Biochemist: The target is an SGNH hydrolase-type esterase domain-containing protein from Pseudomonadota: MKTPYSTTTPSPSFLLLGDSNAGPIGKAAQARGLMACGGPLGAGRDFNVDFLVAQPGDVGFRDTEMDQRYRQALELAGVARLEELSVPLVSTLGMSVHFLASRPNWHCYQDESGEFDAGFLGGPLFESIIEEMSRYALAFYERVLGLGIRVLVVLPPQRVPEFSDARVFIAAQEVLIRRLRELGVELIDVRDAANGEDGWQAPRFCEIDDPLHGNLAFGELIVEALLPRLAQPQWA

The starting binder is a nanobody, numbered sequentially along its chain: QVQLQESGGGLVQAGGSLRLSCVASGRDPDFRFAVWFRQAPGKERKFVAAIRIREEQYAESVKGRFTISRDNAKNTVHLQMNSLKPEDTAVYYCHSLFIAQGWLYWGKGTQVTVSS

Predicted structure:
Amino acid sequence: MKTPYSTTTPSPSFLLLGDSNAGPIGKAAQARGLMACGGPLGAGRDFNVDFLVAQPGDVGFRDTEMDQRYRQALELAGVARLEELSVPLVSTLGMSVHFLASRPNWHCYQDESGEFDAGFLGGPLFESIIEEMSRYALAFYERVLGLGIRVLVVLPPQRVPEFSDARVFIAAQEVLIRRLRELGVELIDVRDAANGEDGWQAPRFCEIDDPLHGNLAFGELIVEALLPRLAQPQWA
Amino acid sequence: QVQLQESGGGLVQAGGSLRLSCVASGRDPDFRFAVWFRQAPGKERKFVAAIRIREEQYAESVKGRFTISRDNAKNTVHLQMNSLKPEDTAVYYCHSLFIAQGWLYWGKGTQVTVSS
């Protein structure tokens, strides 16, 4: 009588796509024994331009290397096309808000003292500009949701480099949070755990000698927030 | 490279009308978002009107008098200005986002002068 061998490949826990901020999430997930299929596809600014290619039952990425990384993530998840996915998408794609807040983008809306008119930040014109700057990222999420895939979007590190306007960063992030919720995206928001008293990300969650990124400890906070969400059915 | 060109400015008597146009030229004709600003002499630039696909927004000082519209087939945005007042005297600038070629483009402006 033959004893059967159990040869098990870990089952995918989620598809992971995004900018460089997906890296710490993937590493932290692996340390927890979760199979995160994928990781960074490109730089954050790559998702603020026309990156998206429409395809039946799927998406494509205009940049060849980005598309290759995407296809490798799908292969790891055991599917050929996005519509076949049976696990959630966890994503940082389009959430590099510091690029939207780049100072040169906003000088035309400031007076000579560098101040905005009262009510501009978070007002209707401002919201329209942020939506247009983010339209391809929003279209990506709308497409993925339209394929019946659950989407969880992770907020970026609350860090603002010198070339970005901190006021715009805060206001733009709130616009994106509202728009993503309206689309049906679930948000992973660890700001209460990651931020210090000044409202910015605490140094222990910040990558050393890097003005933008969170470190592995930040990735661990995100995975801790993901775990109870991944255990819940999306709908009842 | 995308360029924006305003036209239709000029001298008009108070109570009159003008129609401004902003034509986008270049490789990508997707003129999905446009904003008109104006700048009076010695003053700061002020928002006038904005248009997206089917949404329009107006400054309070021009509501009911100005209408923004778009002709996608011609990559053109218009600002119809009725019941003009001397306070509307300014250089009018077209501003847009052409995401495929970058962000935040401006035209060179067109002068509108409203005499009393």

Where do they meet?

Structural biologist: On a mostly helical surface. The target's Pro124, Leu125, Ile129 and Met133 are nonpolar, with Ser128, Glu131, Glu132 and Arg135 alongside. Its Cys108 and Tyr109 meet the nanobody's framework. Structures and binding outcomes here are all computed, not measured.

Biochemist: Each round mutates the template, the best nanobody so far. With phenylalanine 33 to tyrosine and arginine 52 to tryptophan, does it become less sticky?

Structural biologist: Yes, it is predicted to, and no reliable pose emerges. In the template, CDR1's Phe33 rests on the target's Ser128, Ile129 and Glu132, while CDR2's Arg52 forms a salt bridge with Glu131. Either mutation could be responsible.

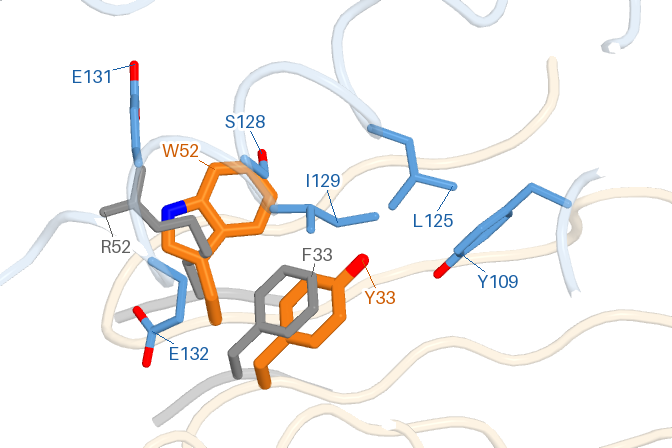
Phenylalanine 33 to tyrosine and arginine 52 to tryptophan near target Ser128, Ile129, Glu131 and Glu132, with old side chains gray, new ones orange and target residues blue. Only one of the repeated predictions is pictured each time, with dashes for its possible hydrogen bonds; the description keeps to bonds found in a majority of the models.

Biochemist: Does histidine 95 to tyrosine gain affinity?

Structural biologist: No, predicted affinity falls. His95, in CDR3, only grazes the target's Tyr109, and the mutant has no dependable pose, so contacts offer little explanation.

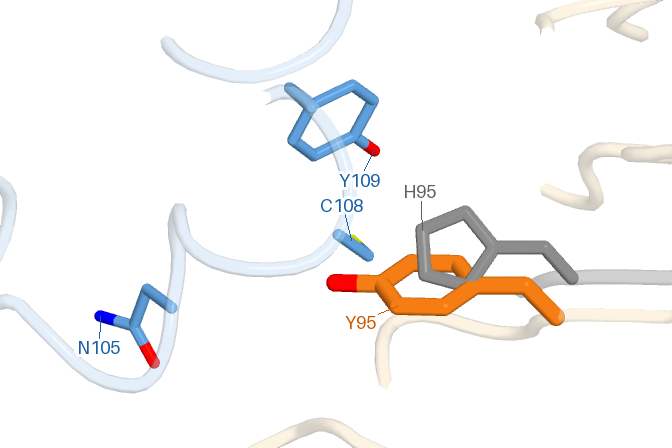
Histidine 95 to tyrosine, with target Asn105, Cys108 and Tyr109.

Biochemist: Is isoleucine 99 to histidine predicted to make a better binder?

Structural biologist: No, a comparable one. This CDR3 residue stays against the target's Arg135 and Tyr136, trading Val49 and Glu132 for Met133 and a hydrogen bond to Asn48's backbone. The exchange seems even, and the template keeps isoleucine.

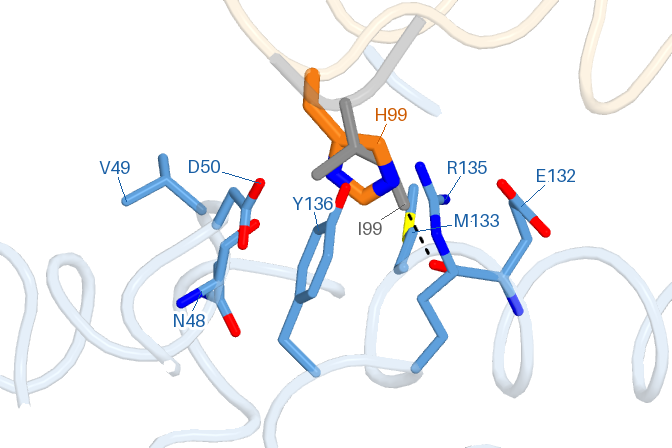
Isoleucine 99 to histidine, with target Asn48, Val49, Met133, Arg135 and Tyr136.

Biochemist: What's the verdict on histidine 95 to phenylalanine with tryptophan 103 to asparagine?

Structural biologist: Unfavorable, with weaker predicted binding and no trustworthy pose. Both original CDR3 residues merely brush the target, at Tyr109 and Asn105 respectively. Position 95 may dislike larger rings, but the second mutation clouds that inference.

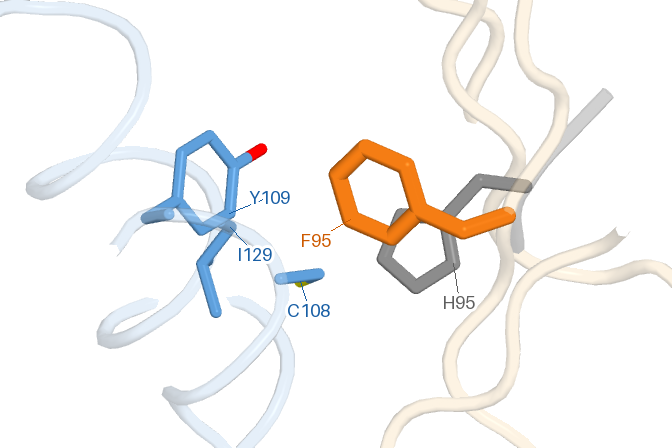
Histidine 95 to phenylalanine, with target Cys108, Tyr109 and Ile129.

Biochemist: Is arginine 52 to aspartate beneficial, detrimental or neutral?

Structural biologist: Neutral in the prediction. Aspartate gives up the salt bridge to the target's Glu131 but hydrogen-bonds to Ser128. The binder's Arg54 takes over the bridge, which may cushion the charge reversal. Arg52 stays.

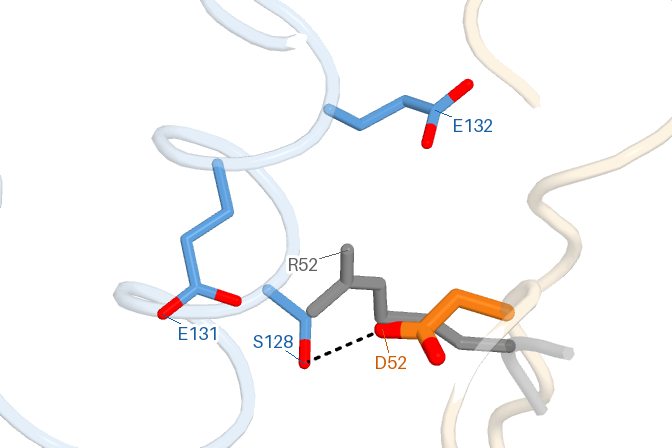
Arginine 52 to aspartate, with target Ser128, Glu131 and Glu132.

Biochemist: Does phenylalanine 33 to proline make it less sticky?

Structural biologist: Yes, predicted binding weakens, with no convincing pose. Proline removes the ring lying over the target's Ile129 and constrains the loop's backbone, and either could matter.

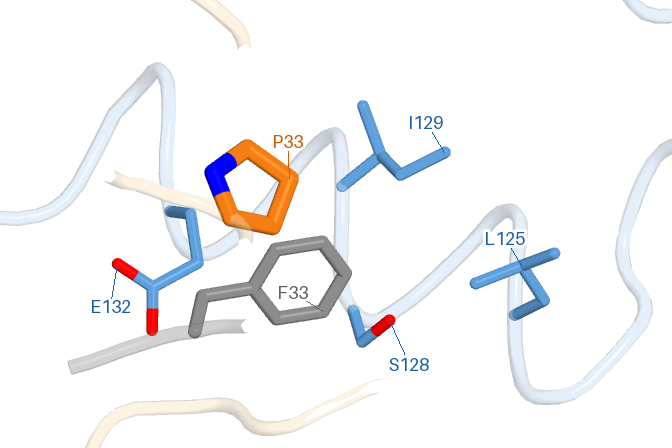
Phenylalanine 33 to proline, with target Leu125, Ser128, Ile129 and Glu132.

Biochemist: Is glutamine 57 to phenylalanine an affinity gain?

Structural biologist: Yes, a large predicted gain, and this becomes the template. In CDR2, Gln57 hydrogen-bonds to the target's Ser128 and the backbone of Pro124 and Leu125. Phenylalanine sacrifices those bonds and lies against all three residues. Covering nonpolar proline and leucine with a hydrophobic ring probably repays the loss. Elsewhere, the binder's Arg32 settles against Glu132, while its Ile99 leaves Arg135 and Tyr136.

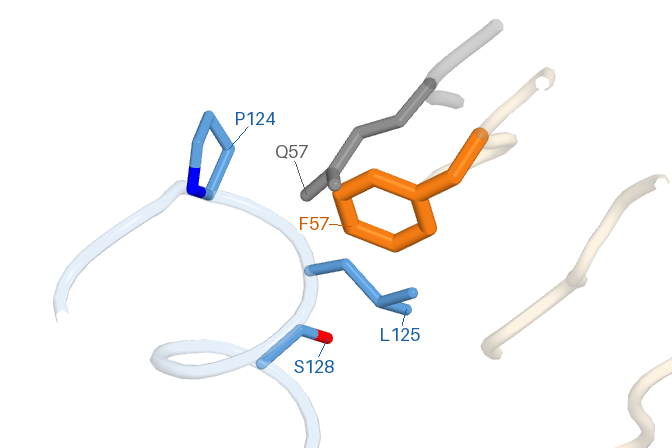
Glutamine 57 to phenylalanine, with target Pro124, Leu125 and Ser128.

Biochemist: Do arginine 32 to leucine and leucine 104 to serine predict a better binder?

Structural biologist: No, a worse one. CDR1's Arg32 forms a salt bridge with the target's Glu132, despite the like-charged Arg135 nearby, and leucine hardly reaches either. In CDR3, serine loses Leu104's contact with the target's Asn105. Both losses could contribute.

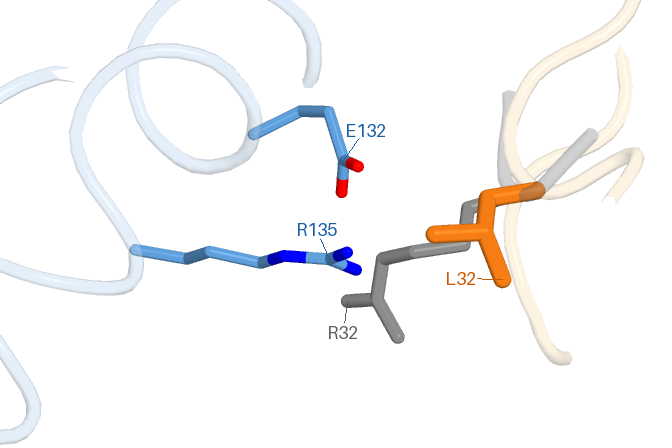
Arginine 32 to leucine, with target Glu132 and Arg135.

Biochemist: And the verdict on phenylalanine 57 to tryptophan with histidine 95 to lysine?

Structural biologist: Unfavorable, as modelled binding weakens. Tryptophan covers the same target residues as phenylalanine, while lysine finds no steady partner. The binder's Glu55 loses its hydrogen bond to Ser128, and new framework contacts, including a salt bridge from Lys43 to the target's Glu112, apparently don't compensate. The two mutations' effects can't be separated.

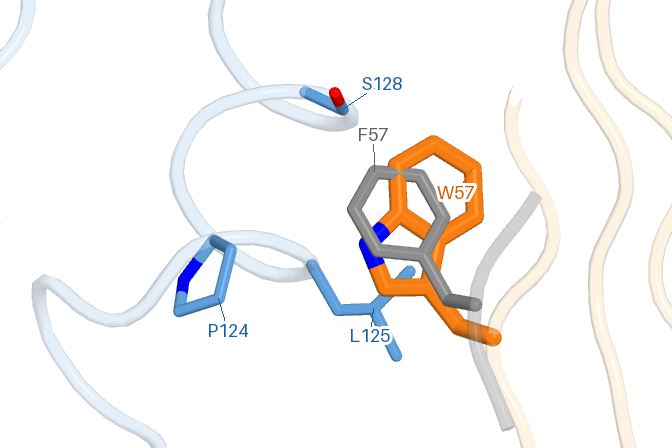
Phenylalanine 57 to tryptophan, with target Pro124, Leu125 and Ser128.

Biochemist: Which label fits arginine 52 to tyrosine: beneficial, detrimental or neutral?

Structural biologist: Detrimental, by prediction. In this template, Arg52 forms salt bridges with both Glu131 and Glu132 on the target. Tyrosine touches Ser128 and Glu132 but cannot pair charges. Unlike in the aspartate round, no neighbor takes over a bridge, which may explain the difference, though the template differs too.

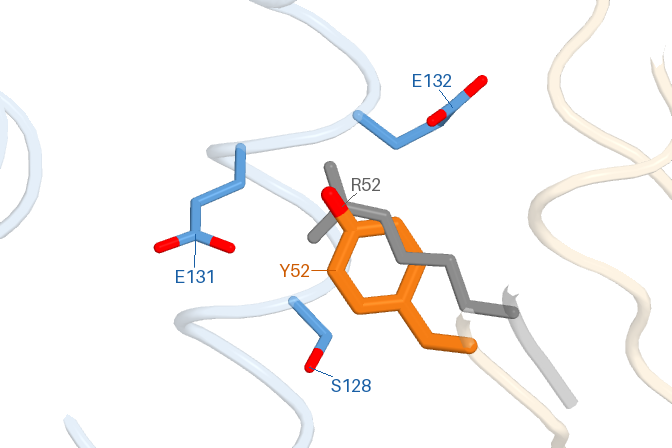
Arginine 52 to tyrosine, with target Ser128, Glu131 and Glu132.

Biochemist: With arginine 32 to serine and phenylalanine 57 to tyrosine, is it less sticky?

Structural biologist: Yes, less sticky in the model. Serine reduces the salt bridge with the target's Glu132 to a hydrogen bond. Tyrosine retains phenylalanine's partners, but the binder's Glu55 again loses its bond to Ser128. Neither mutation can be singled out.

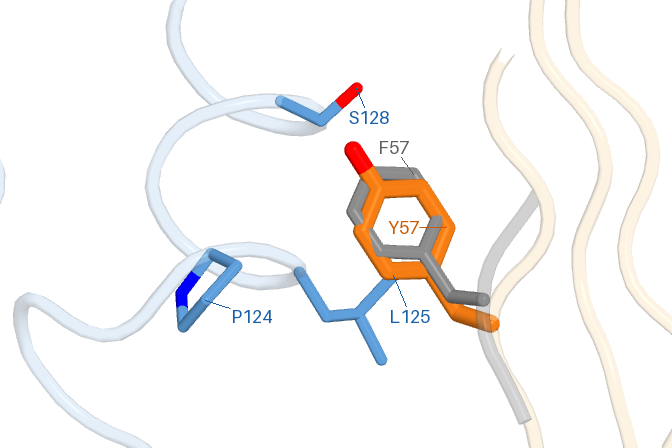
Phenylalanine 57 to tyrosine, with target Pro124, Leu125 and Ser128.

Biochemist: Do arginine 32 to tryptophan and phenylalanine 33 to lysine raise affinity?

Structural biologist: No, predicted affinity drops sharply, and the pose is uncertain. The pair removes the arginine that engages the target's Glu132 and puts a charge where a ring covers Leu125 and Ile129. Both are plausible costs.

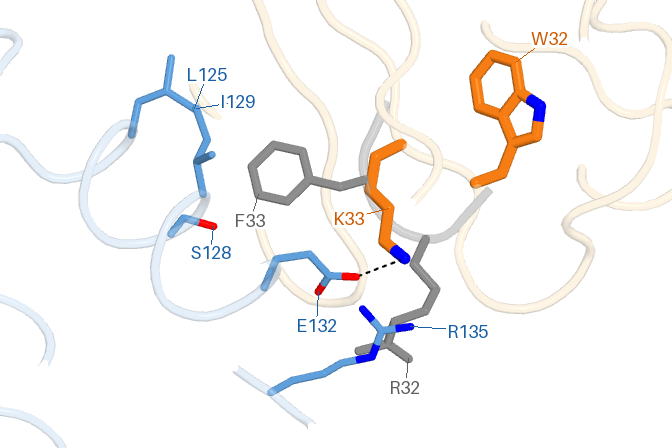
Arginine 32 to tryptophan and phenylalanine 33 to lysine, with target Leu125, Ile129, Glu132 and Arg135.

Biochemist: Is the variant with phenylalanine 57 to methionine and leucine 97 to isoleucine predicted to bind better?

Structural biologist: No, much worse. Methionine keeps the target's Pro124 and Leu125 but misses Ser128. In CDR3, isoleucine touches Ile129 and Met133, just as leucine does. The binder's Arg32 also loses Glu132, and its Phe33 loses Leu125. Both mutations stay hydrophobic, so shape may matter at one or both positions.

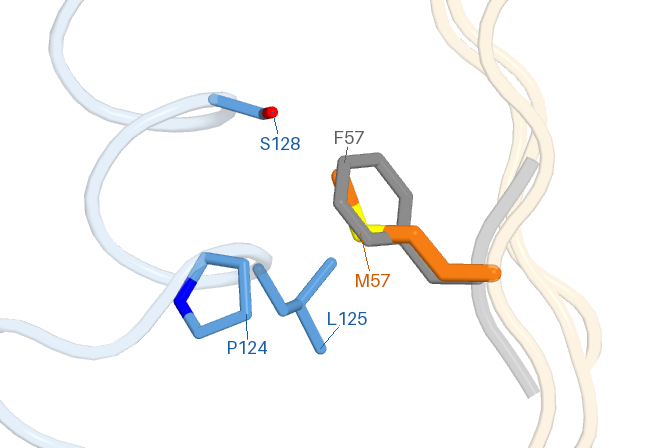
Phenylalanine 57 to methionine, with target Pro124, Leu125 and Ser128.

Biochemist: What's the verdict on phenylalanine 33 to tyrosine alone?

Structural biologist: Very unfavorable, with far weaker predicted binding. The ring keeps the target's Ile129 and Glu132 but loses Leu125 and Ser128. The pose shifts, and the framework's Trp106 leaves the target's Cys108. One added hydroxyl does this, suggesting a snug spot with little room for a polar group.

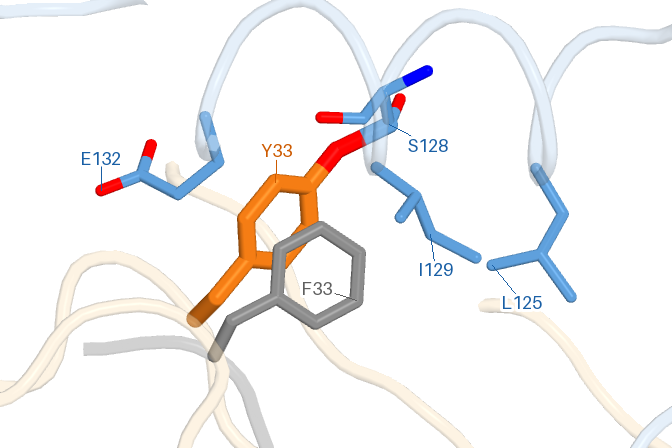
Phenylalanine 33 to tyrosine, with target Leu125, Ser128, Ile129 and Glu132.

Biochemist: Are alanine 100 to glycine and tryptophan 103 to phenylalanine together beneficial, detrimental or neutral?

Structural biologist: Beneficial in the prediction, and both are kept. Where Trp103 only skims the target's Asn105, phenylalanine nestles against Asn105, Tyr109, Ile129 and Met133. Ala100 has no steady contact, and glycine just brushes the target's Asn48 and Val49. The binder's Ile99 regains Glu132, Arg135 and Tyr136. The smaller ring may fit better, or glycine may let CDR3 settle, but neither is tested alone.

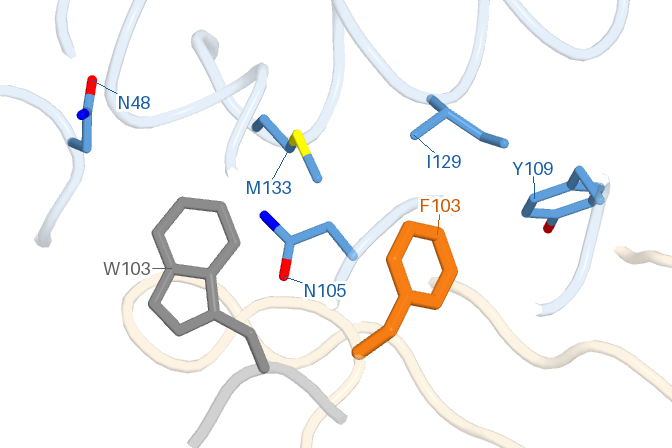
Tryptophan 103 to phenylalanine, with target Asn105, Tyr109, Ile129 and Met133.

Biochemist: Which design is best overall?

Structural biologist: The one combining glutamine 57 to phenylalanine, alanine 100 to glycine and tryptophan 103 to phenylalanine. It is predicted to bind far better than the start, with moderate confidence in its interface: QVQLQESGGGLVQAGGSLRLSCVASGRDPDFRFAVWFRQAPGKERKFVAAIRIREEFYAESVKGRFTISRDNAKNTVHLQMNSLKPEDTAVYYCHSLFIGQGFLYWGKGTQVTVSS

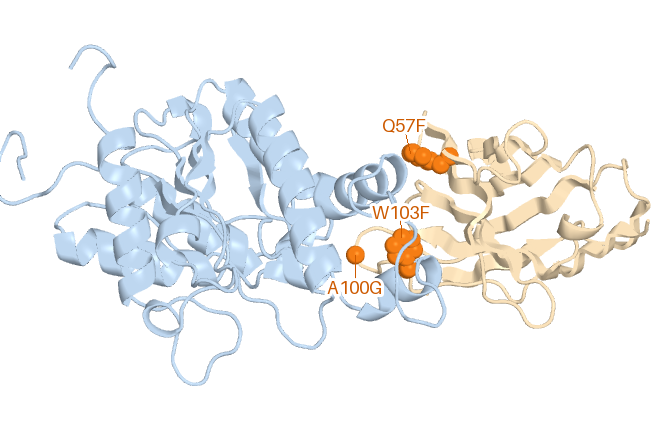
The final complex, with the target pale blue, the binder pale orange and side chains that differ from the start as orange spheres.

Biochemist: So what does this target want from a binder?

Structural biologist: The predictions favor plain aromatic rings on its nonpolar surface: Phe57 over the target's Pro124 and Leu125, Phe33 over Leu125 and Ile129, and Phe103, accompanied by Gly100, between Tyr109 and Met133. The binder's Leu97 and Ile99 extend that coverage, and histidine is tolerated at 99 in the starting design.

They also favor positive charge facing the target's Glu131 and Glu132, supplied by Arg32 and Arg52, though Arg54 can apparently stand in at Glu131. They argue against tyrosine or proline at 33, tyrosine at 52 or 95, and removing salt bridges without replacement. Other substitutions at 32, 57 and 95 fare worse too, but appear only in pairs, so those warnings are less certain.